Interviewer: The target is an HTH gntR-type domain-containing protein from Eubacteriales, possibly just one domain of it.

Target sequence: MKADQGNNLSEMVYHYLLDMILSMKIKPGDRIPEARIATQFGISRTPIRDAMKQLANDGILNIYPNRFAEVKM

Starting nanobody, numbered sequentially along the chain: QVQLQESGGGSVQAGGSLRLSCVASGSIDFILTMDWYRQAPGKQRELVAGIFGVEDPKYGDFVKGRFTISRDNAKNTVYLQMDSLKPEDTAVYYCAARIYQRGRGFADYWGHGTQVTVSS

Modelled complex:
Amino acid sequence: MKADQGNNLSEMVYHYLLDMILSMKIKPGDRIPEARIATQFGISRTPIRDAMKQLANDGILNIYPNRFAEVKM
Amino acid sequence: QVQLQESGGGSVQAGGSLRLSCVASGSIDFILTMDWYRQAPGKQRELVAGIFGVEDPKYGDFVKGRFTISRDNAKNTVYLQMDSLKPEDTAVYYCAARIYQRGRGFADYWGHGTQVTVSS
């Protein structure tokens, strides 16, 4: 991934996930489907993981050692 | 200031073909979906075809292989090739897109529609 697209993709994924969570399309306790999102969007996993880290920093996700993230209850 | 503009509508006899185009313009950072909907008088708007991300297209049940959606990402354009047209395909066809803009987030945008009329 080149630097000229990295921040934009991570920001885009952040807002996508936040919208899905706020609309309850991803519910409390649901795991974030990282691999499926990468495939559907045609992007690498890196911006998705970066977005999940930022969502966790903002108190919205829990991130587990097996690389799963889920919406906080 | 995103705008969606449809073109290619018109009148055609049953069995004929039309190709619709929709161009998205403005400040666009990522297009998540590009879809075609239609609405006939007195009916609810219904999905004709859609593309989510880079997935294979999805079609409404009534399409039955007659229509093909495609996308040219370089031109921010979606197409709908409509073959074997029937009078019941008569409707206004709308382009819709879910688009990410930095500073705004995701929003849904709609074109003004293009009329398709299929005579028997």

Designer: All structures and effects on binding here are a model's computed estimates, not measurements.

Interviewer: The first edit is binder Phe30 to Ile, in CDR1. What happens?

Designer: Phe30 rests against target Met12 and Phe41. Replacing it is predicted to weaken binding greatly, leaving no reliable pose. A shorter, branched side chain probably cannot cover that hydrophobic patch as the ring does.

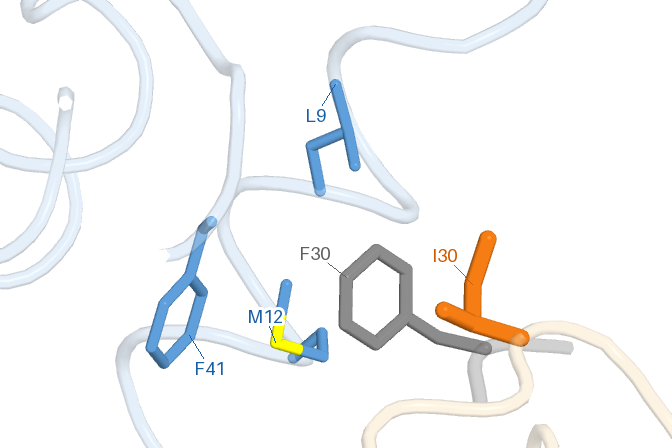
Phe30 to Ile near target Leu9, Met12 and Phe41, with the old side chain gray, the new one orange and target residues blue. Dashes in these pictures mark polar contacts in a single prediction; the discussion ignores those that don't recur across predictions.

Interviewer: What about Tyr100 to Ile, in CDR3?

Designer: Tyr100 lies against Met12 and His15 on a target helix. This design badly underperforms the start in silico and has no dependable placement. Those neighbors may need a flat aromatic face.

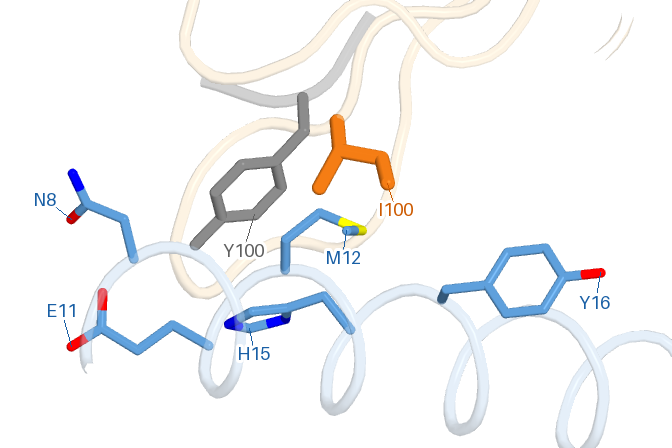
Tyr100 to Ile beside target Met12 and His15.

Interviewer: And Gly53 to Ala, Glu55 to Gln and Arg98 to Ser together?

Designer: In CDR2, Gly53 grazes target Gln40 and Glu55 hydrogen-bonds to it, while CDR3's Arg98 forms a salt bridge with target Asp19. The modelled interface deteriorates sharply, and the pose becomes uncertain. Serine cannot keep that charge pair, but the edits' effects are inseparable.

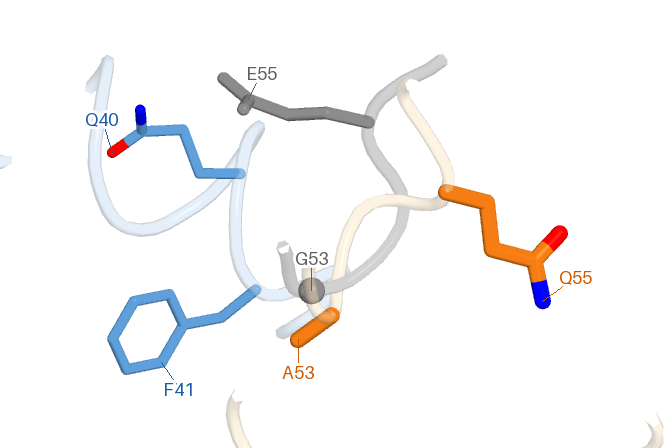
Glu55 to Gln and Gly53 to Ala near target Gln40 and Phe41.

Interviewer: How does Tyr100 to Phe fare?

Designer: It removes only the hydroxyl from the ring touching target Met12 and His15. The edit is predicted to strengthen binding, and this design becomes the running best. Phe100 keeps both contacts and adds target Glu11. Considering the isoleucine result, the ring seems to be what matters, and it may settle better without a polar tip.

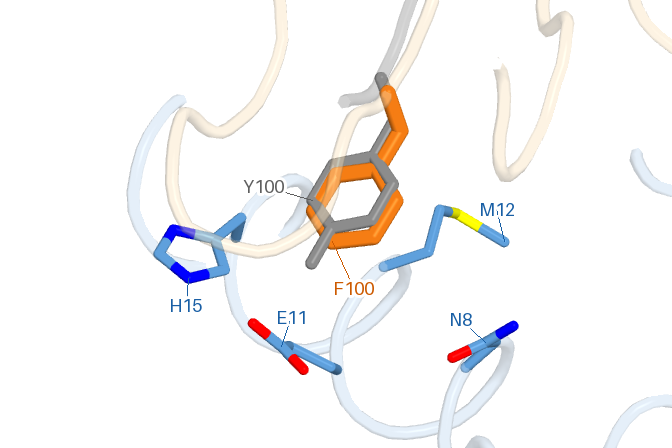
Tyr100 to Phe beside target Glu11, Met12 and His15.

Interviewer: Building on that, what about Ile31 to Leu, Leu32 to Gly and Phe52 to Tyr?

Designer: Ile31 has no lasting target contact, Leu32 touches target Tyr16 and Phe41, and Phe52 meets target Gln40 and Phe41. The combination is predicted to be very harmful, with no trustworthy pose. Glycine could leave a hydrophobic gap, though the other edits may contribute.

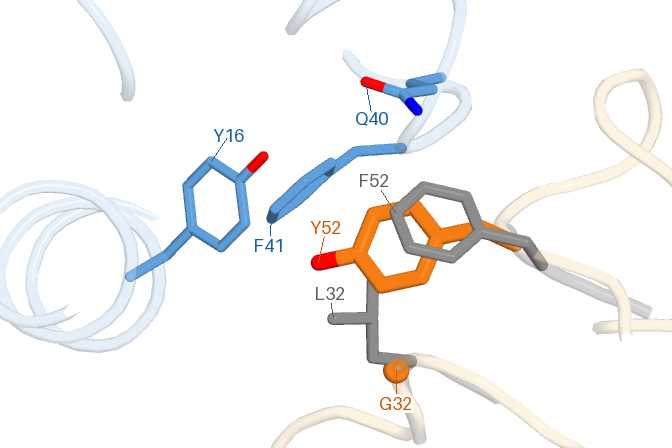
Phe52 to Tyr and Leu32 to Gly near target Tyr16, Gln40 and Phe41.

Interviewer: What does Phe30 to Ile do with Phe100 present?

Designer: Here Phe30 touches target Leu9 as well as Met12 and Phe41. The design falls far below the running best in silico, again without a credible pose. The same result in both backgrounds suggests that hydrophobicity alone is insufficient at this position.

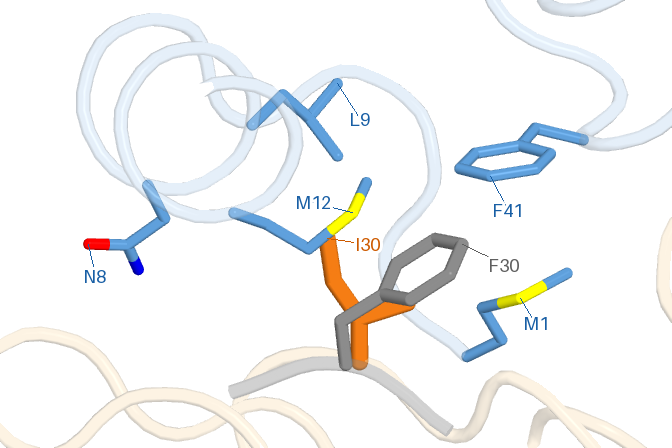
Phe30 to Ile among target Leu9, Met12 and Phe41.

Interviewer: Next come Gly53 to Asp, Glu55 to Arg and Phe100 to Leu.

Designer: Gly53 brushes target Gln40, Glu55 hydrogen-bonds to it, and Phe100 covers target Glu11, Met12 and His15. Predicted binding weakens drastically, and the placement is unclear. Losing the ring echoes the isoleucine edit at 100, but the altered CDR2 charges could also be responsible.

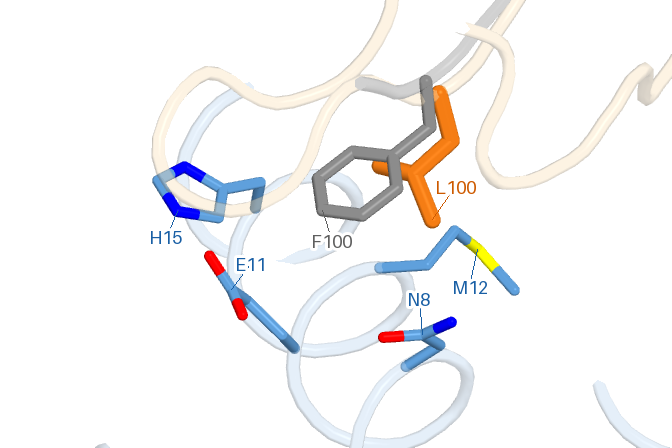
Phe100 to Leu beside target Glu11, Met12 and His15.

Interviewer: And Phe52 to Val, Phe100 to Tyr and Phe106 to Leu?

Designer: Phe52 sits against target Gln40 and Phe41, Phe100 against Glu11, Met12 and His15, and Phe106, in CDR3, against Met12, His15 and Tyr16. The modelled interface deteriorates severely, with no convincing pose. Tyr100 works in the starting design, so shrinking the other two rings is the likelier cause.

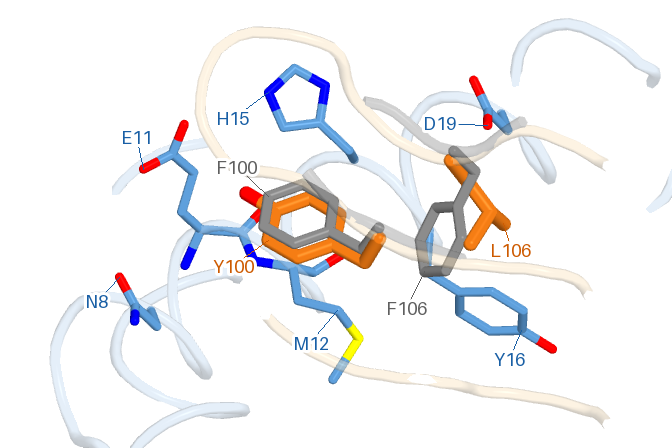
Phe100 to Tyr and Phe106 to Leu near target Met12, His15 and Tyr16.

Interviewer: What about Met34 to Phe, Phe100 to Tyr and Arg102 to Ser?

Designer: Met34 has no regular target contact, and Phe100 lies on target Glu11, Met12 and His15. Arg102, in CDR3, touches target Asn8 and forms a salt bridge with Glu11. This design underperforms the running best in silico. Tyr100 keeps the ring's contacts, Ser102 hydrogen-bonds to Glu11, and Phe34 stays off the target. Restoring the less favored tyrosine may explain some of the loss.

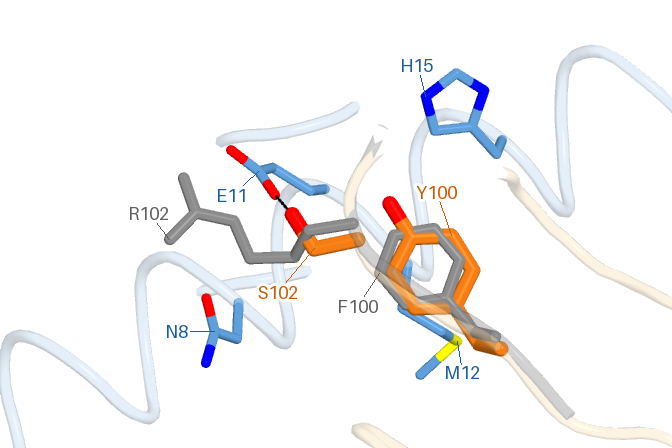
Phe100 to Tyr and Arg102 to Ser near target Asn8, Glu11, Met12 and His15.

Interviewer: Suppose the edits are Phe30 to Leu, Val54 to Asp and Arg102 to Ile.

Designer: Phe30 covers target Leu9, Met12 and Phe41, and Arg102 pairs with target Glu11. Val54, in CDR2, touches target Phe41 and Gly42 and makes a backbone-to-backbone hydrogen bond with Gln40. Together the edits are predicted to be highly harmful, leaving the pose unresolved. A lost ring, a charge beside a hydrophobic patch and a lost polar partner are all plausible causes.

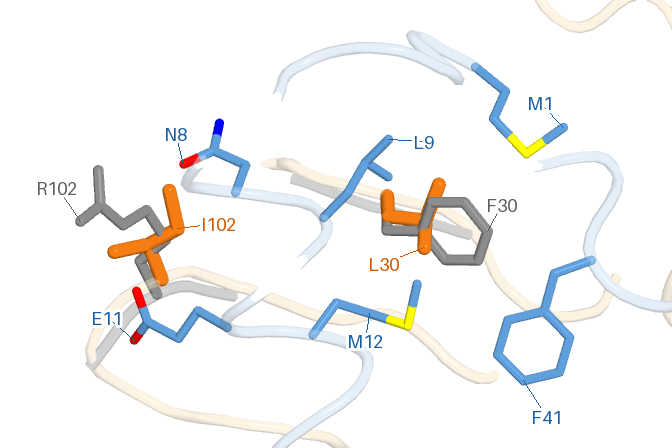
Phe30 to Leu and Arg102 to Ile near target Asn8, Glu11, Met12 and Phe41.

Interviewer: How about Ala107 to Asn alone?

Designer: This CDR3 alanine makes no consistent target contact. The edit is predicted to be harmless but brings no gain, so it is not kept. Asn107 also stays clear of the target, which probably explains the tolerance.

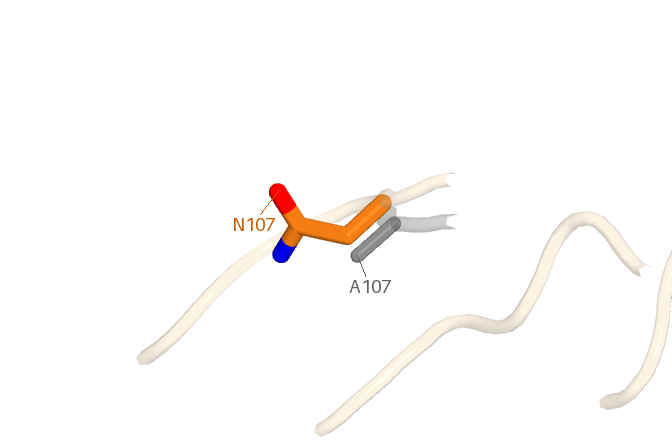
Ala107 to Asn, with no target residue close enough to draw.

Interviewer: Then Gly53 to Tyr, Arg98 to Thr and Phe106 to Glu?

Designer: Gly53 skims target Gln40, Arg98 pairs with target Asp19, and Phe106 rests on target Met12, His15 and Tyr16. The design underperforms heavily in silico and lacks a reliable pose. Putting an acid near Asp19 while removing that residue's positive partner could be costly, as could the bulk at 53.

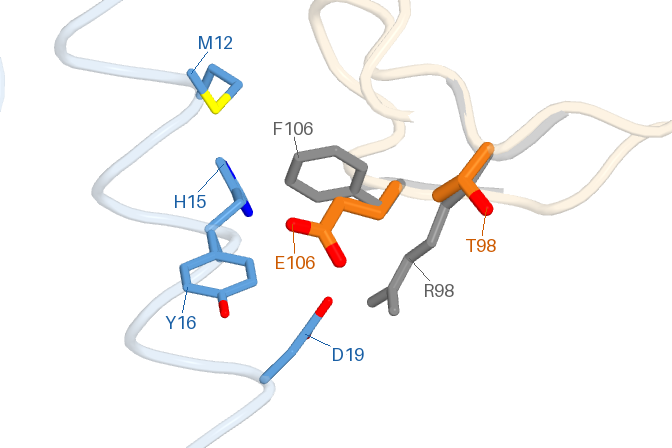
Phe106 to Glu and Arg98 to Thr near target Met12, His15, Tyr16 and Asp19.

Interviewer: What follows from Phe30 to Asp, Val54 to Ile and Glu55 to Tyr?

Designer: Phe30 touches target Leu9, Met12 and Phe41, while Val54 and Glu55 both hydrogen-bond to target Gln40, the valine through its backbone. A large loss of binding is predicted, with no clear placement. Aspartate seems poorly suited to the oily patch, although this design does not isolate it.

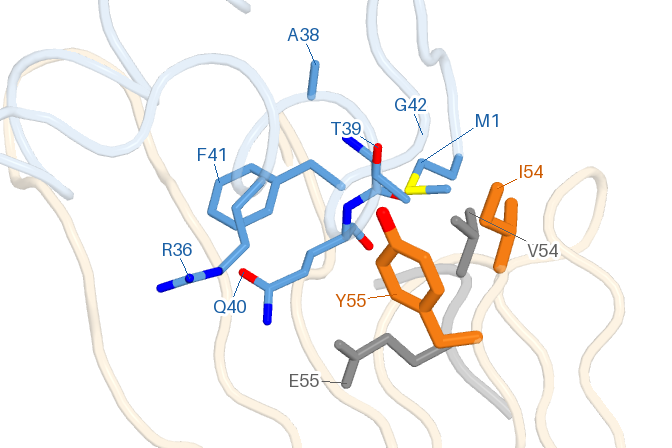
Val54 to Ile and Glu55 to Tyr near target Gln40, Phe41 and Gly42.

Interviewer: And Phe30 to Met, Phe100 to Tyr and Gly103 to Thr?

Designer: Phe30 sits on target Leu9, Met12 and Phe41, Phe100 on Glu11, Met12 and His15, and CDR3's Gly103 just reaches Glu11. The modelled interface deteriorates greatly, and the pose is in doubt. Flexible methionine may be a poor substitute for a ring, or threonine may restrict the loop.

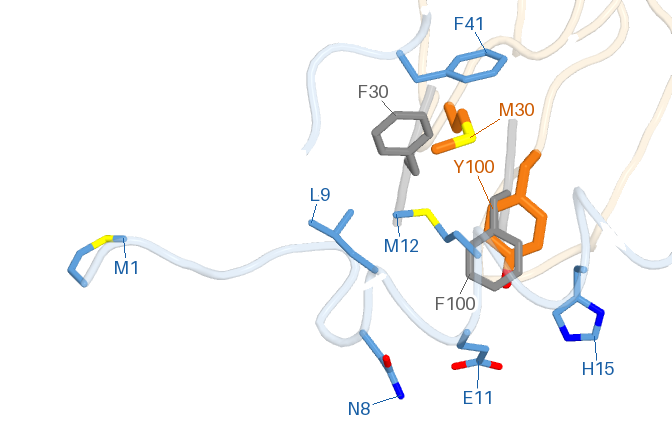
Phe100 to Tyr and Phe30 to Met near target Met12, His15 and Phe41.

Interviewer: What about Glu55 to Tyr, Arg98 to His and Phe106 to Lys?

Designer: Glu55 hydrogen-bonds to target Gln40, Arg98 pairs with target Asp19, and Phe106 contacts target Met12, His15 and Tyr16. This set is predicted to weaken binding severely, with no dependable pose. Histidine is shorter than arginine and mostly neutral, and lysine brings charge to a largely nonpolar spot, so several things may be at fault.

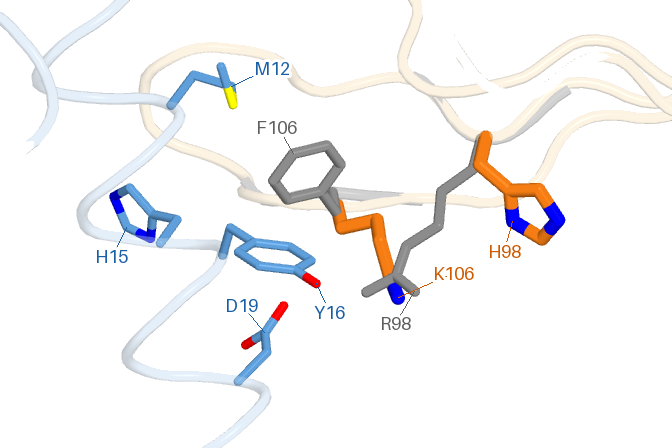
Phe106 to Lys and Arg98 to His near target Met12, His15, Tyr16 and Asp19.

Interviewer: How does Lys58 to Thr do alone?

Designer: Lys58, in CDR2, has no persistent target contact. The design performs about the same in silico, and the running best stands. Thr58 also stays off the target. The backbone of binder Gly103 gains a hydrogen bond to target Glu11, without evident benefit.

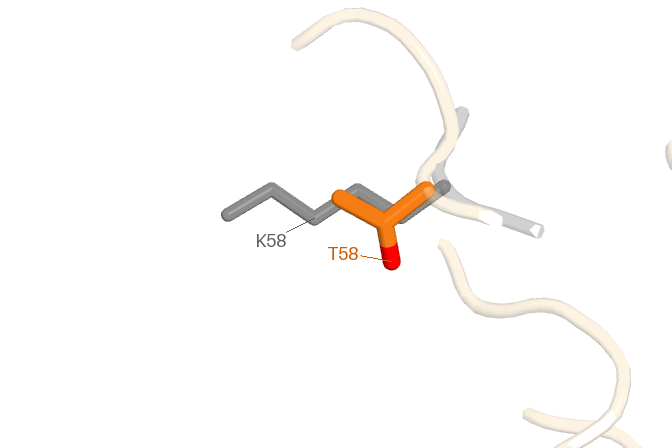
Lys58 to Thr, with no target residue near enough to show.

Interviewer: And Pro57 to Lys, Lys58 to Thr and Arg102 to Ser together?

Designer: Neither Pro57 nor Lys58 steadily touches the target, while Arg102 contacts target Asn8 and forms the Glu11 salt bridge. The modelled interface improves, and all three edits enter the running best.

Ser102 hydrogen-bonds to both Asn8 and Glu11, while Lys57 and Thr58 remain off the target. Binder Gly103 gains the backbone bond to Glu11, and Phe52 reaches target Tyr16. Meanwhile, Phe30 loses target Leu9, Val54 loses target Gly42, and Glu55 loses its hydrogen bond to target Gln40. Serine may let the loop sit closer, but it also appears in a design that underperforms, and removing the proline could matter too.

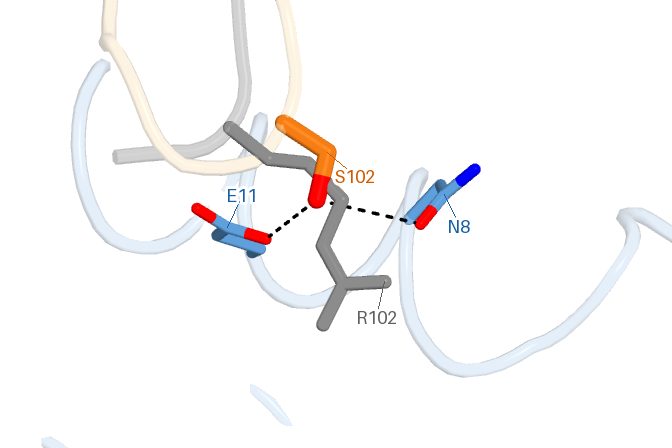
Arg102 to Ser beside target Asn8 and Glu11.

Interviewer: From there, what does Val54 to Asn do?

Designer: Val54 touches target Phe41 and bonds to the backbone of target Gln40. The edit is predicted to be very harmful. Asn54 keeps that bond and adds one to the backbone of target Thr39, but no longer touches Phe41. Binder Phe52 also loses target Tyr16 and Phe41, and Ser102 loses its bond to target Asn8. The extra hydrogen bond apparently cannot pay for the lost hydrophobic packing.

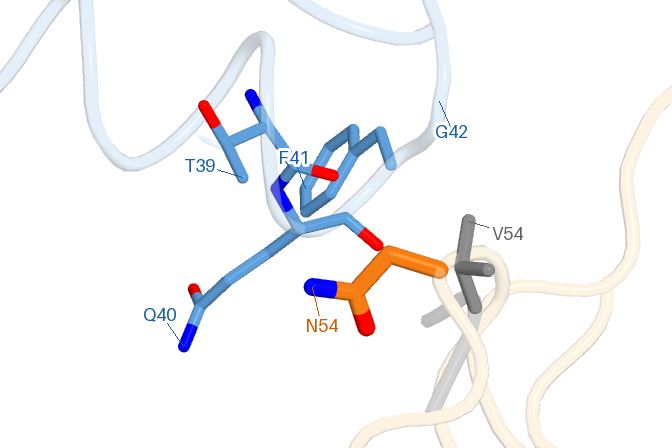
Val54 to Asn near target Thr39, Gln40 and Phe41.

Interviewer: What about Asp29 to Arg, Ser102 to Phe and Phe106 to Tyr?

Designer: Asp29, in CDR1, hydrogen-bonds to target Asn8, Ser102 bonds to target Asn8 and Glu11, and Phe106 lies on target Met12, His15 and Tyr16. The design underperforms by a wide margin in silico, with no trustworthy pose. Disturbing both partners of Asn8 is a possible cause, though the added hydroxyl at 106 may contribute.

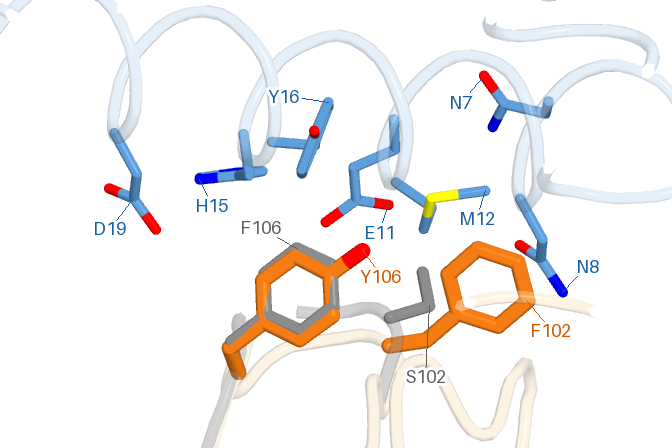
Phe106 to Tyr and Ser102 to Phe near target Asn8, Glu11, Met12 and Tyr16.

Interviewer: Which design is best overall?

Designer: The one carrying Pro57 to Lys, Lys58 to Thr, Tyr100 to Phe and Arg102 to Ser. It far outperforms the start in silico, although its predicted interface is only moderately confident.

Final sequence: QVQLQESGGGSVQAGGSLRLSCVASGSIDFILTMDWYRQAPGKQRELVAGIFGVEDKTYGDFVKGRFTISRDNAKNTVYLQMDSLKPEDTAVYYCAARIFQSGRGFADYWGHGTQVTVSS

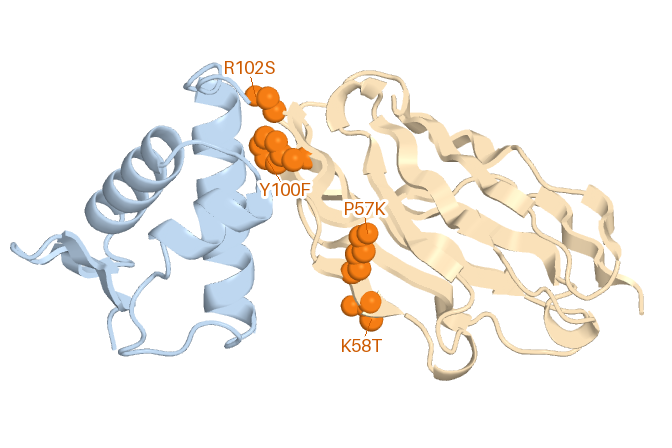
The whole final complex, with the target pale blue, the binder pale orange and side chains differing from the start as orange spheres.

Interviewer: What does this target want from a binder?

Designer: The predictions favor aromatic and nonpolar cover over target Met12, His15, Tyr16 and Phe41, supplied by binder Phe30, Leu32, Phe52, Val54, Phe100 and Phe106. Single edits support phenylalanine at 30 and 100 and valine at 54. The case for the others rests on contacts and combined edits.

Around that patch, they favor compact polar partners: binder Asp29 for target Asn8, Ser102 for Asn8 and Glu11, and the Gly103 backbone for Glu11. Target Gln40 takes hydrogen bonds from binder Asp56 and the Val54 backbone. Arg98 is prudent to keep, although its salt bridge is not among the final contacts.

They disfavor swapping the rings for aliphatic or charged side chains, and trading the packing against target Phe41 for an extra hydrogen bond.